# Tuning a nanobody against a Knr4/Smi1-like protein

The surface this nanobody covers is built from helices and neighboring loops, with arginines on one side, acidic residues on the other, and a leucine and a tryptophan between them. It belongs to a Knr4/Smi1-like domain-containing protein from Micromonosporaceae.

Target: MSAIYREQEPPAPSDRLDLLERRLGRPLPADYRRYLTESDGGWLADNTGAVKNIFGVGDVPDSASLWEVLDVYRHRVPAWLLPVADDEYGNLICLSLRDTDLGTVWFWDHEEEAGDGAPAEDNIAVRAGSWEQFLETLRPVDR

Starting nanobody: QVQLVESGGGLVQPGRSLRLSCAASGYTRVISDMAWYRQAPGKQRELVASIFSGGGTFYADSVKGRFTISRDNGKNTVYLQMNSLKPEDTAVYYCNVISKNYWGQGTQVTVSS

In silico complex, binder last:
Amino acid sequence: MSAIYREQEPPAPSDRLDLLERRLGRPLPADYRRYLTESDGGWLADNTGAVKNIFGVGDVPDSASLWEVLDVYRHRVPAWLLPVADDEYGNLICLSLRDTDLGTVWFWDHEEEAGDGAPAEDNIAVRAGSWEQFLETLRPVDR
Amino acid sequence: QVQLVESGGGLVQPGRSLRLSCAASGYTRVISDMAWYRQAPGKQRELVASIFSGGGTFYADSVKGRFTISRDNGKNTVYLQMNSLKPEDTAVYYCNVISKNYWGQGTQVTVSS
């Protein structure tokens, strides 16, 4: 009941975290990087945010691979947003990589994507002030 | 199943060049993110270079300016051009598909007088 994971992943390998930062050209938000050093994401139990997967950078299933998600969404999500989780409806939870609001959590609405598939900023909204605050919003739902 | 085959290693004198190749087979998609690692006897495997789907590259400080990573998506092949080789470059070189934790068998590079 207290655990939010159906399947929690072991810690992310440090070389994969380093490669991700090199791929992005920017450091990861500190609380998110620390999270990955404890758990390389996971598949979540039903929760108040309807969050399904937190993506991982190491040896995780393809459907939960941050690397695959980056490729799939490369030209669909603004470049300053890092998708880090999905929900049950195909939406993304993202982190800002901008210096001005680094680590702010954003919701990316799949249903409101631009018709030409280009990245837009009218289908995103702030969801939480930080990764740690975001995780605190996730509670098990009553069964 | 994806298989990675490294080739192009060998024994060369200091100052010479080698070109390593990493061919992916059983994989029909364009290779997006790839890395070369190396491991000398008794040492941990270390990152040498990476090439990302957007064309960006990264090089370890010890090889920057001497090594160049590139790819040919039509052949699903990644290359490592190694110029100005030094004895400390002696290692087994491995390619890796970053997203899939797939590794090749490695190719030996030996730089010795």
């Amino acid at each position: 009941m207290s655990a939010i994971y159906r399947e929690q992943e072991p810690p992310a390998p440090s070389d994969r975290l380093d490669l991700l930062e090199r791929r992005l050209g920017r450091p990861l938000p500190a609380d998110y990087r620390r999270y990955l050093t404890e758990s390389d994401g996971g598949w979540l139990a039903d929760n108040t945010g309807a969050v399904k997967n937190i993506f991982g950078v190491g040896d995780v299933p393809d459907s939960a691979s941050l690397w695959e998600v980056l490729d799939v969404y490369r030209h669909r999500v603004p470049a300053w947003l890092l998708p880090v989780a999905d929900d049950e409806y195909g939406n993304l939870i993202c982190l800002s990589l901008r210096d001005t609001d680094l680590g702010t959590v954003w919701f990316w609405d799949h249903e409101e994507e631009a018709g030409d598939g280009a990245p837009a900023e009218d289908n995103i909204a702030v969801r939480a002030g930080s990764w740690e605050q975001f995780l605190e919003t996730l509670r098990p739902v009553d069964r | 199943q994806v298989q990675l085959v490294e080739s192009g290693g060998g024994l060369v004198q200091p100052g010479r060049s080698l070109r390593l190749s990493c061919a992916a087979s059983g994989y029909t998609r364009v290779i997006s993110d790839m890395a070369w690692y190396r491991q000398a006897p008794g040492k941990q495997r270390e990152l040498v270079a990476s090439i990302f789907s957007g064309g960006g590259t990264f090089y370890a400080d010890s090889v920057k300016g001497r090594f160049t990573i590139s790819r040919d998506n039509g052949k699903n092949t990644v290359y490592l051009q190694m110029n100005s080789l030094k004895p400390e470059d002696t290692a087994v070189y491995y390619c890796n598909v970053i997203s899939k934790n797939y590794w090749g068998q490695g190719t030996q590079v030996t730089v010795s007088s």

Nothing here is measured: both the structures and the effects on binding come from computational prediction. Residues are numbered sequentially along each chain, without an antibody numbering scheme. Each candidate is compared with the parent, the best design so far.

## 1. G54V+S99D

The binder's G54, in CDR2, grazes target R74, while S99, in CDR3, rests on W67 and hydrogen-bonds to E68. The binder bearing G54V+S99D is predicted to stick to the target less well than the parent, which stays. No reliable placement emerges. An aspartate beside E68 could be repelled, but the valine may also contribute.

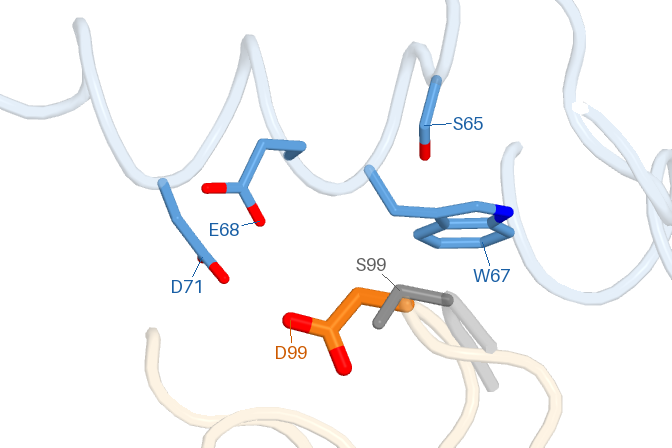
S99D near target S65, W67, E68 and D71, with the old side chain gray, the new one orange and target residues blue. Only one of the repeated predictions is pictured each time, with dashes for its possible hydrogen bonds; the text counts only contacts that most of the models share.

## 2. G54N+K100P

Binder G54 lies at the edge of target R74, and K100 in CDR3 forms salt bridges with D62 and E68. After G54N+K100P, the binder is predicted to bind far tighter, and this becomes the parent.

N54 hydrogen-bonds to the target's backbone at R23, while P100 only brushes the acids. Binder D33 gains contact with W67 and S99 bonds to S65, though Y37 loses its bond to R16. The new backbone bond or a proline-stiffened loop may outweigh the lost salt bridges; their shares cannot be separated.

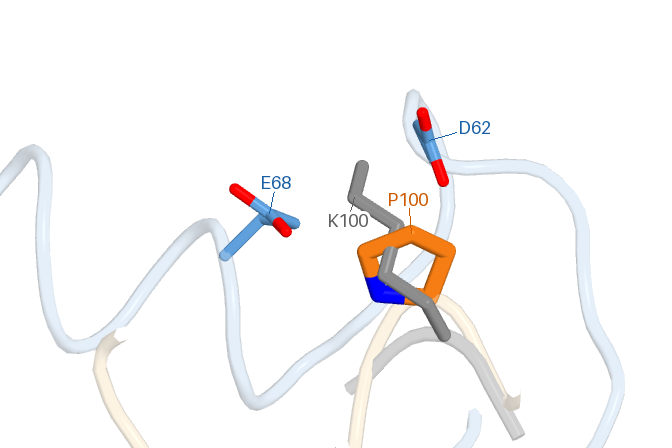
K100P beside target D62 and E68.

## 3. R29K+F52G

Binder R29, in CDR1, pairs with target E68, and F52, in CDR2, lies across L19, R22 and R23. The R29K+F52G variant's modelled engagement with the target fades sharply, so the parent stands. The variant's position on the target is uncertain. Lysine preserves the charge whereas glycine removes a whole ring, making F52G the likelier cause.

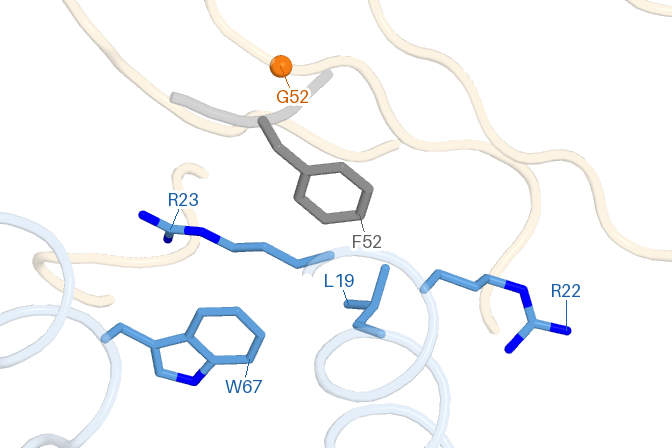
F52G with target L19, R22, R23 and W67.

## 4. D33E

Binder D33, in CDR1, forms a salt bridge with target R23, presses against R23 and W67, and sits near the like-charged D71. With D33E, predicted binding suffers, and the mutation is dropped.

E33 keeps the bridge but loses the packing. Binder N54 and N101 gain contacts with R23 and R16 respectively, while S53 lets go of D71 and I98 no longer rests on R16. The longer acid apparently disturbs a snug fit.

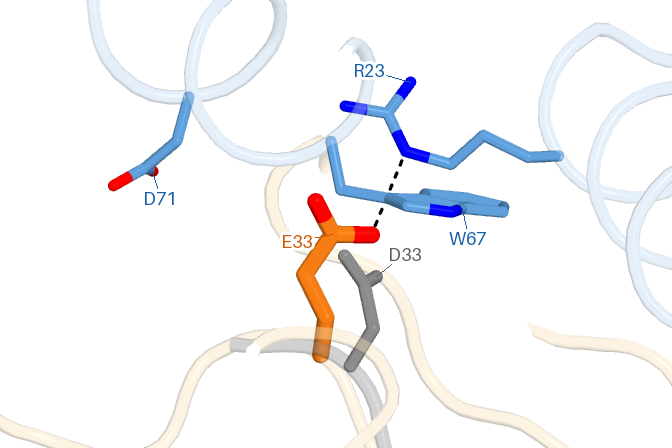
D33E among target R23, W67 and D71.

## 5. S53D+N96L

Binder S53, in CDR2, hydrogen-bonds to target R23, D71 and R74, and N96, in CDR3, to R16. Relative to the parent, S53D+N96L is computed to bind much worse and is set aside.

D53 gains a salt bridge with R74 but puts negative charge beside D71. L96 cannot hydrogen-bond through its side chain, and binder I98 also loses hold of R16. Either change could account for the decline.

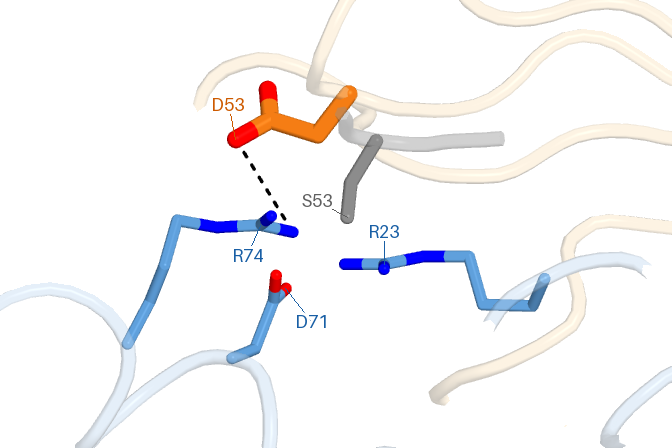
S53D facing target R23, D71 and R74.

## 6. I98A+P100T

Binder I98, in CDR3, nestles against target R16, L19 and W67 and bonds to R16 through its backbone; P100 skims D62 and E68. The binder bearing I98A+P100T is expected to stick far less well than the parent, which remains. The model cannot place the variant with confidence. Alanine may leave a hydrophobic gap, and threonine may loosen the loop.

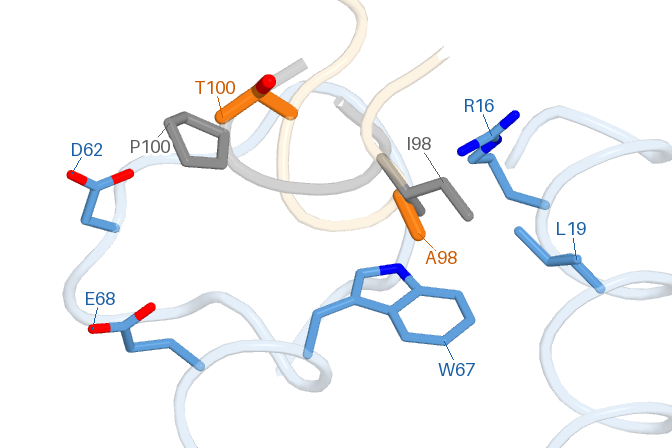
I98A+P100T with target R16, L19, D62, W67 and E68.

## 7. R29K+F58Y

Binder R29 makes a salt bridge with target E68, and F58, in CDR2, leans on R22. After R29K+F58Y, the binder is predicted to bind tighter, and both mutations are carried forward.

K29 reaches D71 as well as E68, and Y58 keeps the ring contact while adding a hydrogen bond to R22. Either may help. That R29K is acceptable here also strengthens the suspicion against F52G in candidate 3.

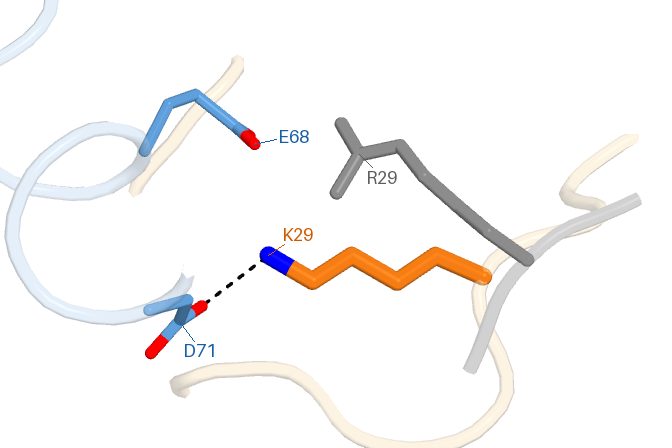
R29K beside target E68 and D71.

## 8. I98N

The side chain of binder I98 fills the space between target R16, L19 and W67. The I98N variant's predicted engagement with the target falls away steeply, leaving the parent in place. No dependable pose results. Asparagine is roughly similar in size but polar, which suggests that this spot needs a nonpolar side chain.

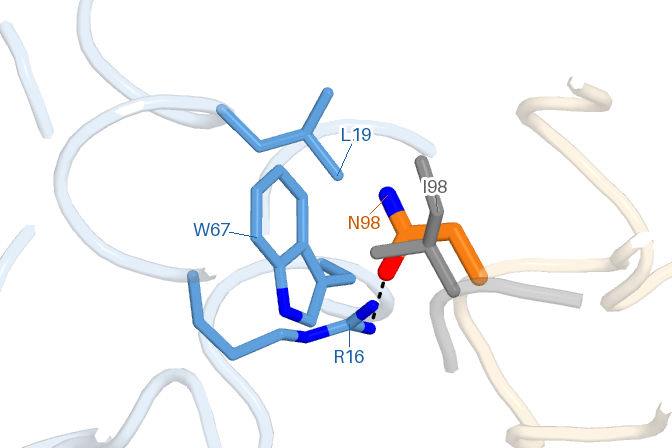
I98N among target R16, L19 and W67.

## 9. N54K

In the current parent, binder N54 makes only glancing contact with target R23 and R74. With N54K, modelled binding suffers badly, so asparagine stays.

K54 lies against R74, bringing like charges together. Binder S53 loses its bond to D71 and its backbone bond to R74, and D33 leaves W67. Repulsion plausibly shifts CDR2, so even a peripheral position can matter.

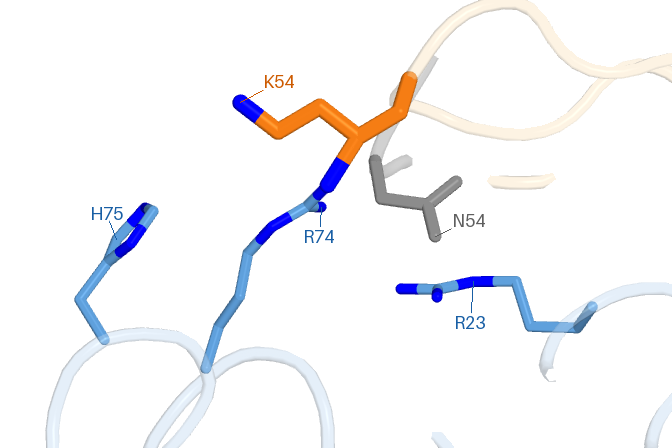
N54K near target R23, R74 and H75.

## 10. N101Y

Binder N101, in CDR3, hydrogen-bonds to target D59. Relative to the parent, N101Y is expected to bind far worse and is discarded.

Y101 rests against R16, G58 and D59 without that bond. Binder S99 gains a bond to E68, but I98 loses its grip on R16 and K29 its bridge to D71. The bulky ring seems to crowd out existing contacts.

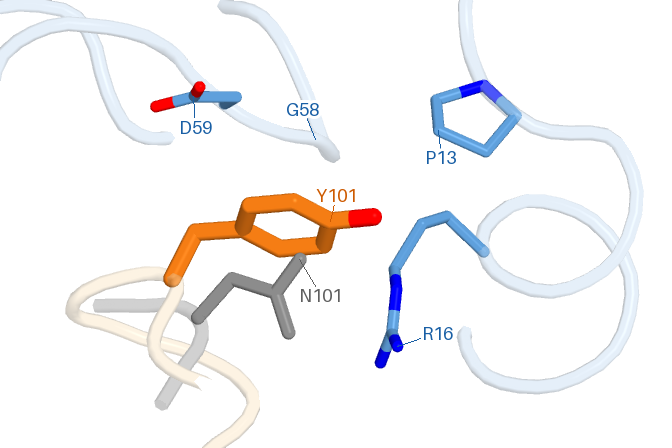
N101Y with target P13, R16, G58 and D59.

## 11. D33Y

Binder D33 pairs with target R23 and touches W67, close to D71. The binder bearing D33Y is predicted to stick much less well, and the parent is retained. There is no trustworthy pose to inspect. Tyrosine gives up the salt bridge and adds bulk where even glutamate seemed too long.

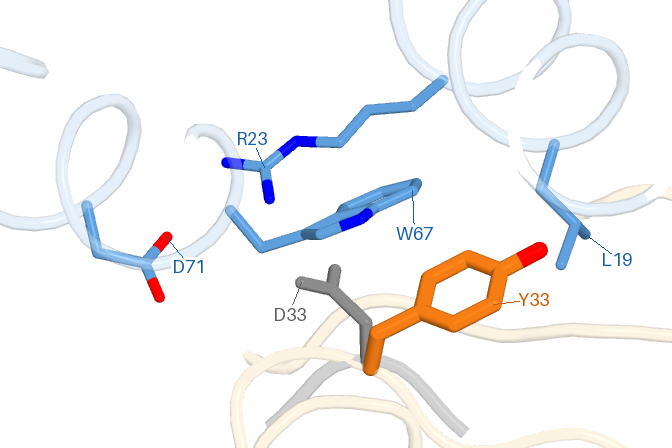
D33Y overlaid on the parent's pose, with target L19, R23, W67 and D71.

## 12. S99H

Binder S99 hydrogen-bonds to target S65 and sits against W67. After S99H, the binder is expected to bind tighter, making this the new parent.

H99 still bonds to S65, adds a bond to D62, and spreads over V60, S65, W67 and E68. Its ring probably fills space that serine leaves empty, donating hydrogen bonds without bringing negative charge into an acidic patch.

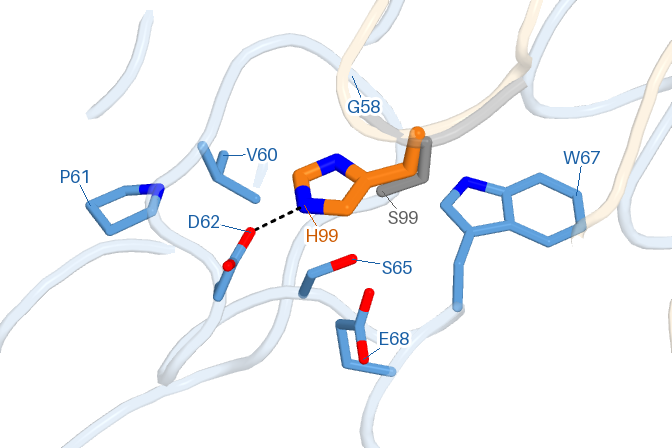
S99H surrounded by target G58, V60, P61, D62, S65, W67 and E68.

## 13. Y58V+I98L

Binder Y58 lies along target R22, and I98 contacts R16, L19 and W67. The Y58V+I98L variant's computed engagement with the target weakens greatly, and neither mutation is kept.

Both new residues touch the same partners as before; elsewhere, binder D33 loses W67 and H99 settles against D62. These contacts do little to explain so large a drop. The missing ring or leucine's different branching could be responsible.

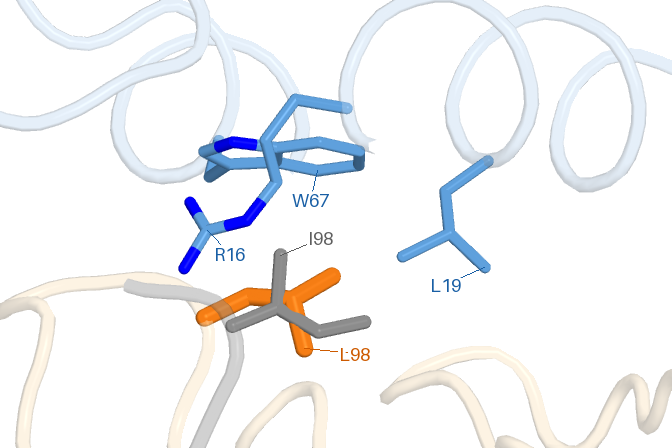
I98L against target R16, L19 and W67.

## 14. I31L+V97L

Binder I31, in CDR1, has no lasting contact with the target, and V97, in CDR3, just reaches R16. With I31L+V97L, predicted binding is essentially unaffected, so the parent stays.

The leucines remain equally remote. Binder Y37 and Y58 regain hydrogen bonds to R16 and R22 respectively, with no clear benefit. Conservative swaps outside the main contact area appear to be tolerated.

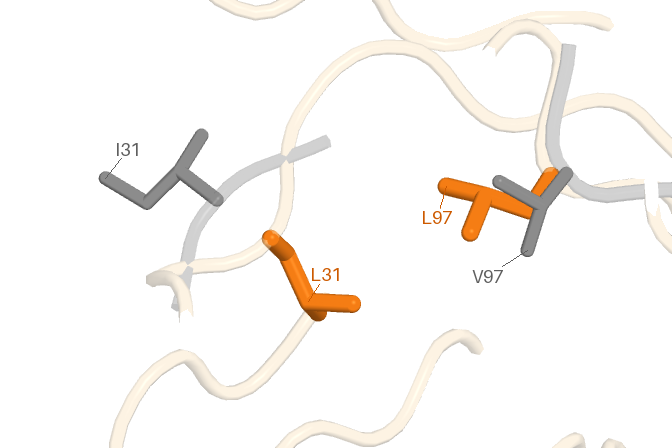
I31L+V97L, with no target residue near enough to draw.

## 15. S53R+V97P

Binder S53 hydrogen-bonds to target R23 and D71, while V97 brushes R16. Relative to the parent, S53R+V97P is predicted to bind much worse and goes no further.

R53 forms a salt bridge with D71 but sits near the positive R23 and R74, and P97 has no stable target contact. Binder D33 loses W67, and H99 loses V60. As with S53D, a charge that attracts one neighbor may repel another, though proline could also distort CDR3.

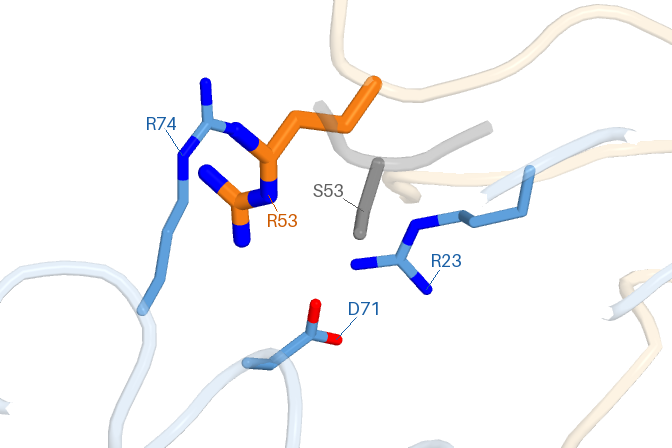
S53R facing target R23, D71 and R74.

## 16. S50G+F52I

In CDR2, binder S50 lightly touches target L19, and F52 covers L19, R22 and R23. The binder bearing S50G+F52I is expected to stick far less well than the parent, which is kept.

G50 loses contact, and I52 reaches only R23. Binder Y58 now touches L19, but S53 loses its bond to R23 and D33 leaves W67. Isoleucine probably cannot cover the helix as a flat ring does, although glycine's flexibility may add to the loss.

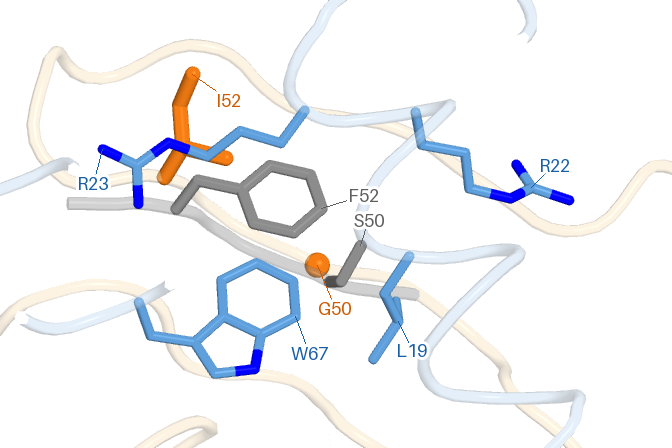
S50G+F52I with target L19, R22, R23 and W67.

## The resulting design

Candidate 12 is the best overall, carrying R29K+G54N+F58Y+S99H+K100P. It is predicted to bind far better than the starting nanobody, with a confidently modelled interface.

Final nanobody: QVQLVESGGGLVQPGRSLRLSCAASGYTKVISDMAWYRQAPGKQRELVASIFSNGGTYYADSVKGRFTISRDNGKNTVYLQMNSLKPEDTAVYYCNVIHPNYWGQGTQVTVSS

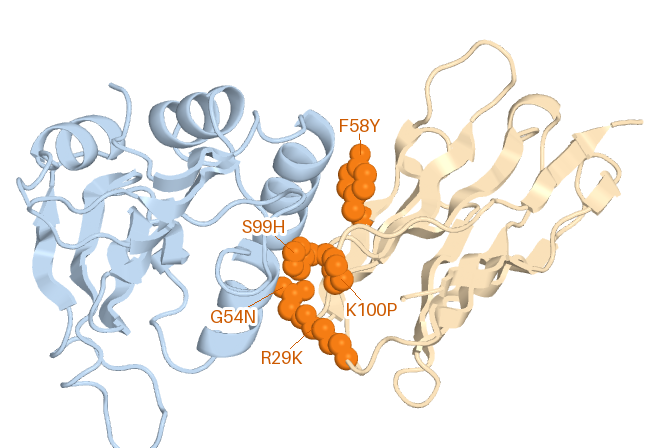
The whole final complex, with the target pale blue, the binder pale orange and side chains that differ from the start as orange spheres.

## What this target wants

The predictions favor a nonpolar center: isoleucine at binder position 98 against target R16, L19 and W67, and phenylalanine at 52 across L19, R22 and R23. Tyrosine at 58 and framework L47 extend this cover.

Around it, they favor closely fitted polar groups on the binder: a short acid at 33 for R23, lysine at 29 for E68, and histidine at 99 for D62 and S65. Small neutral hydrogen-bonders suit position 53, between R23 and D71, position 96, by R16, and position 101, by D59. Framework Y37 bonds to D15. N54 and P100 are favored as a pair, as are K29 and Y58.

The predictions argue against polarity at 98, extra bulk at 33 or 101, and positive charge at 54. Less directly, since other mutations came along, they discourage shrinking 98, removing the rings at 52 and 58, charging 53, or placing an acid at 99. On this mixed-charge surface, a new salt bridge has to be weighed against every neighbor it might repel.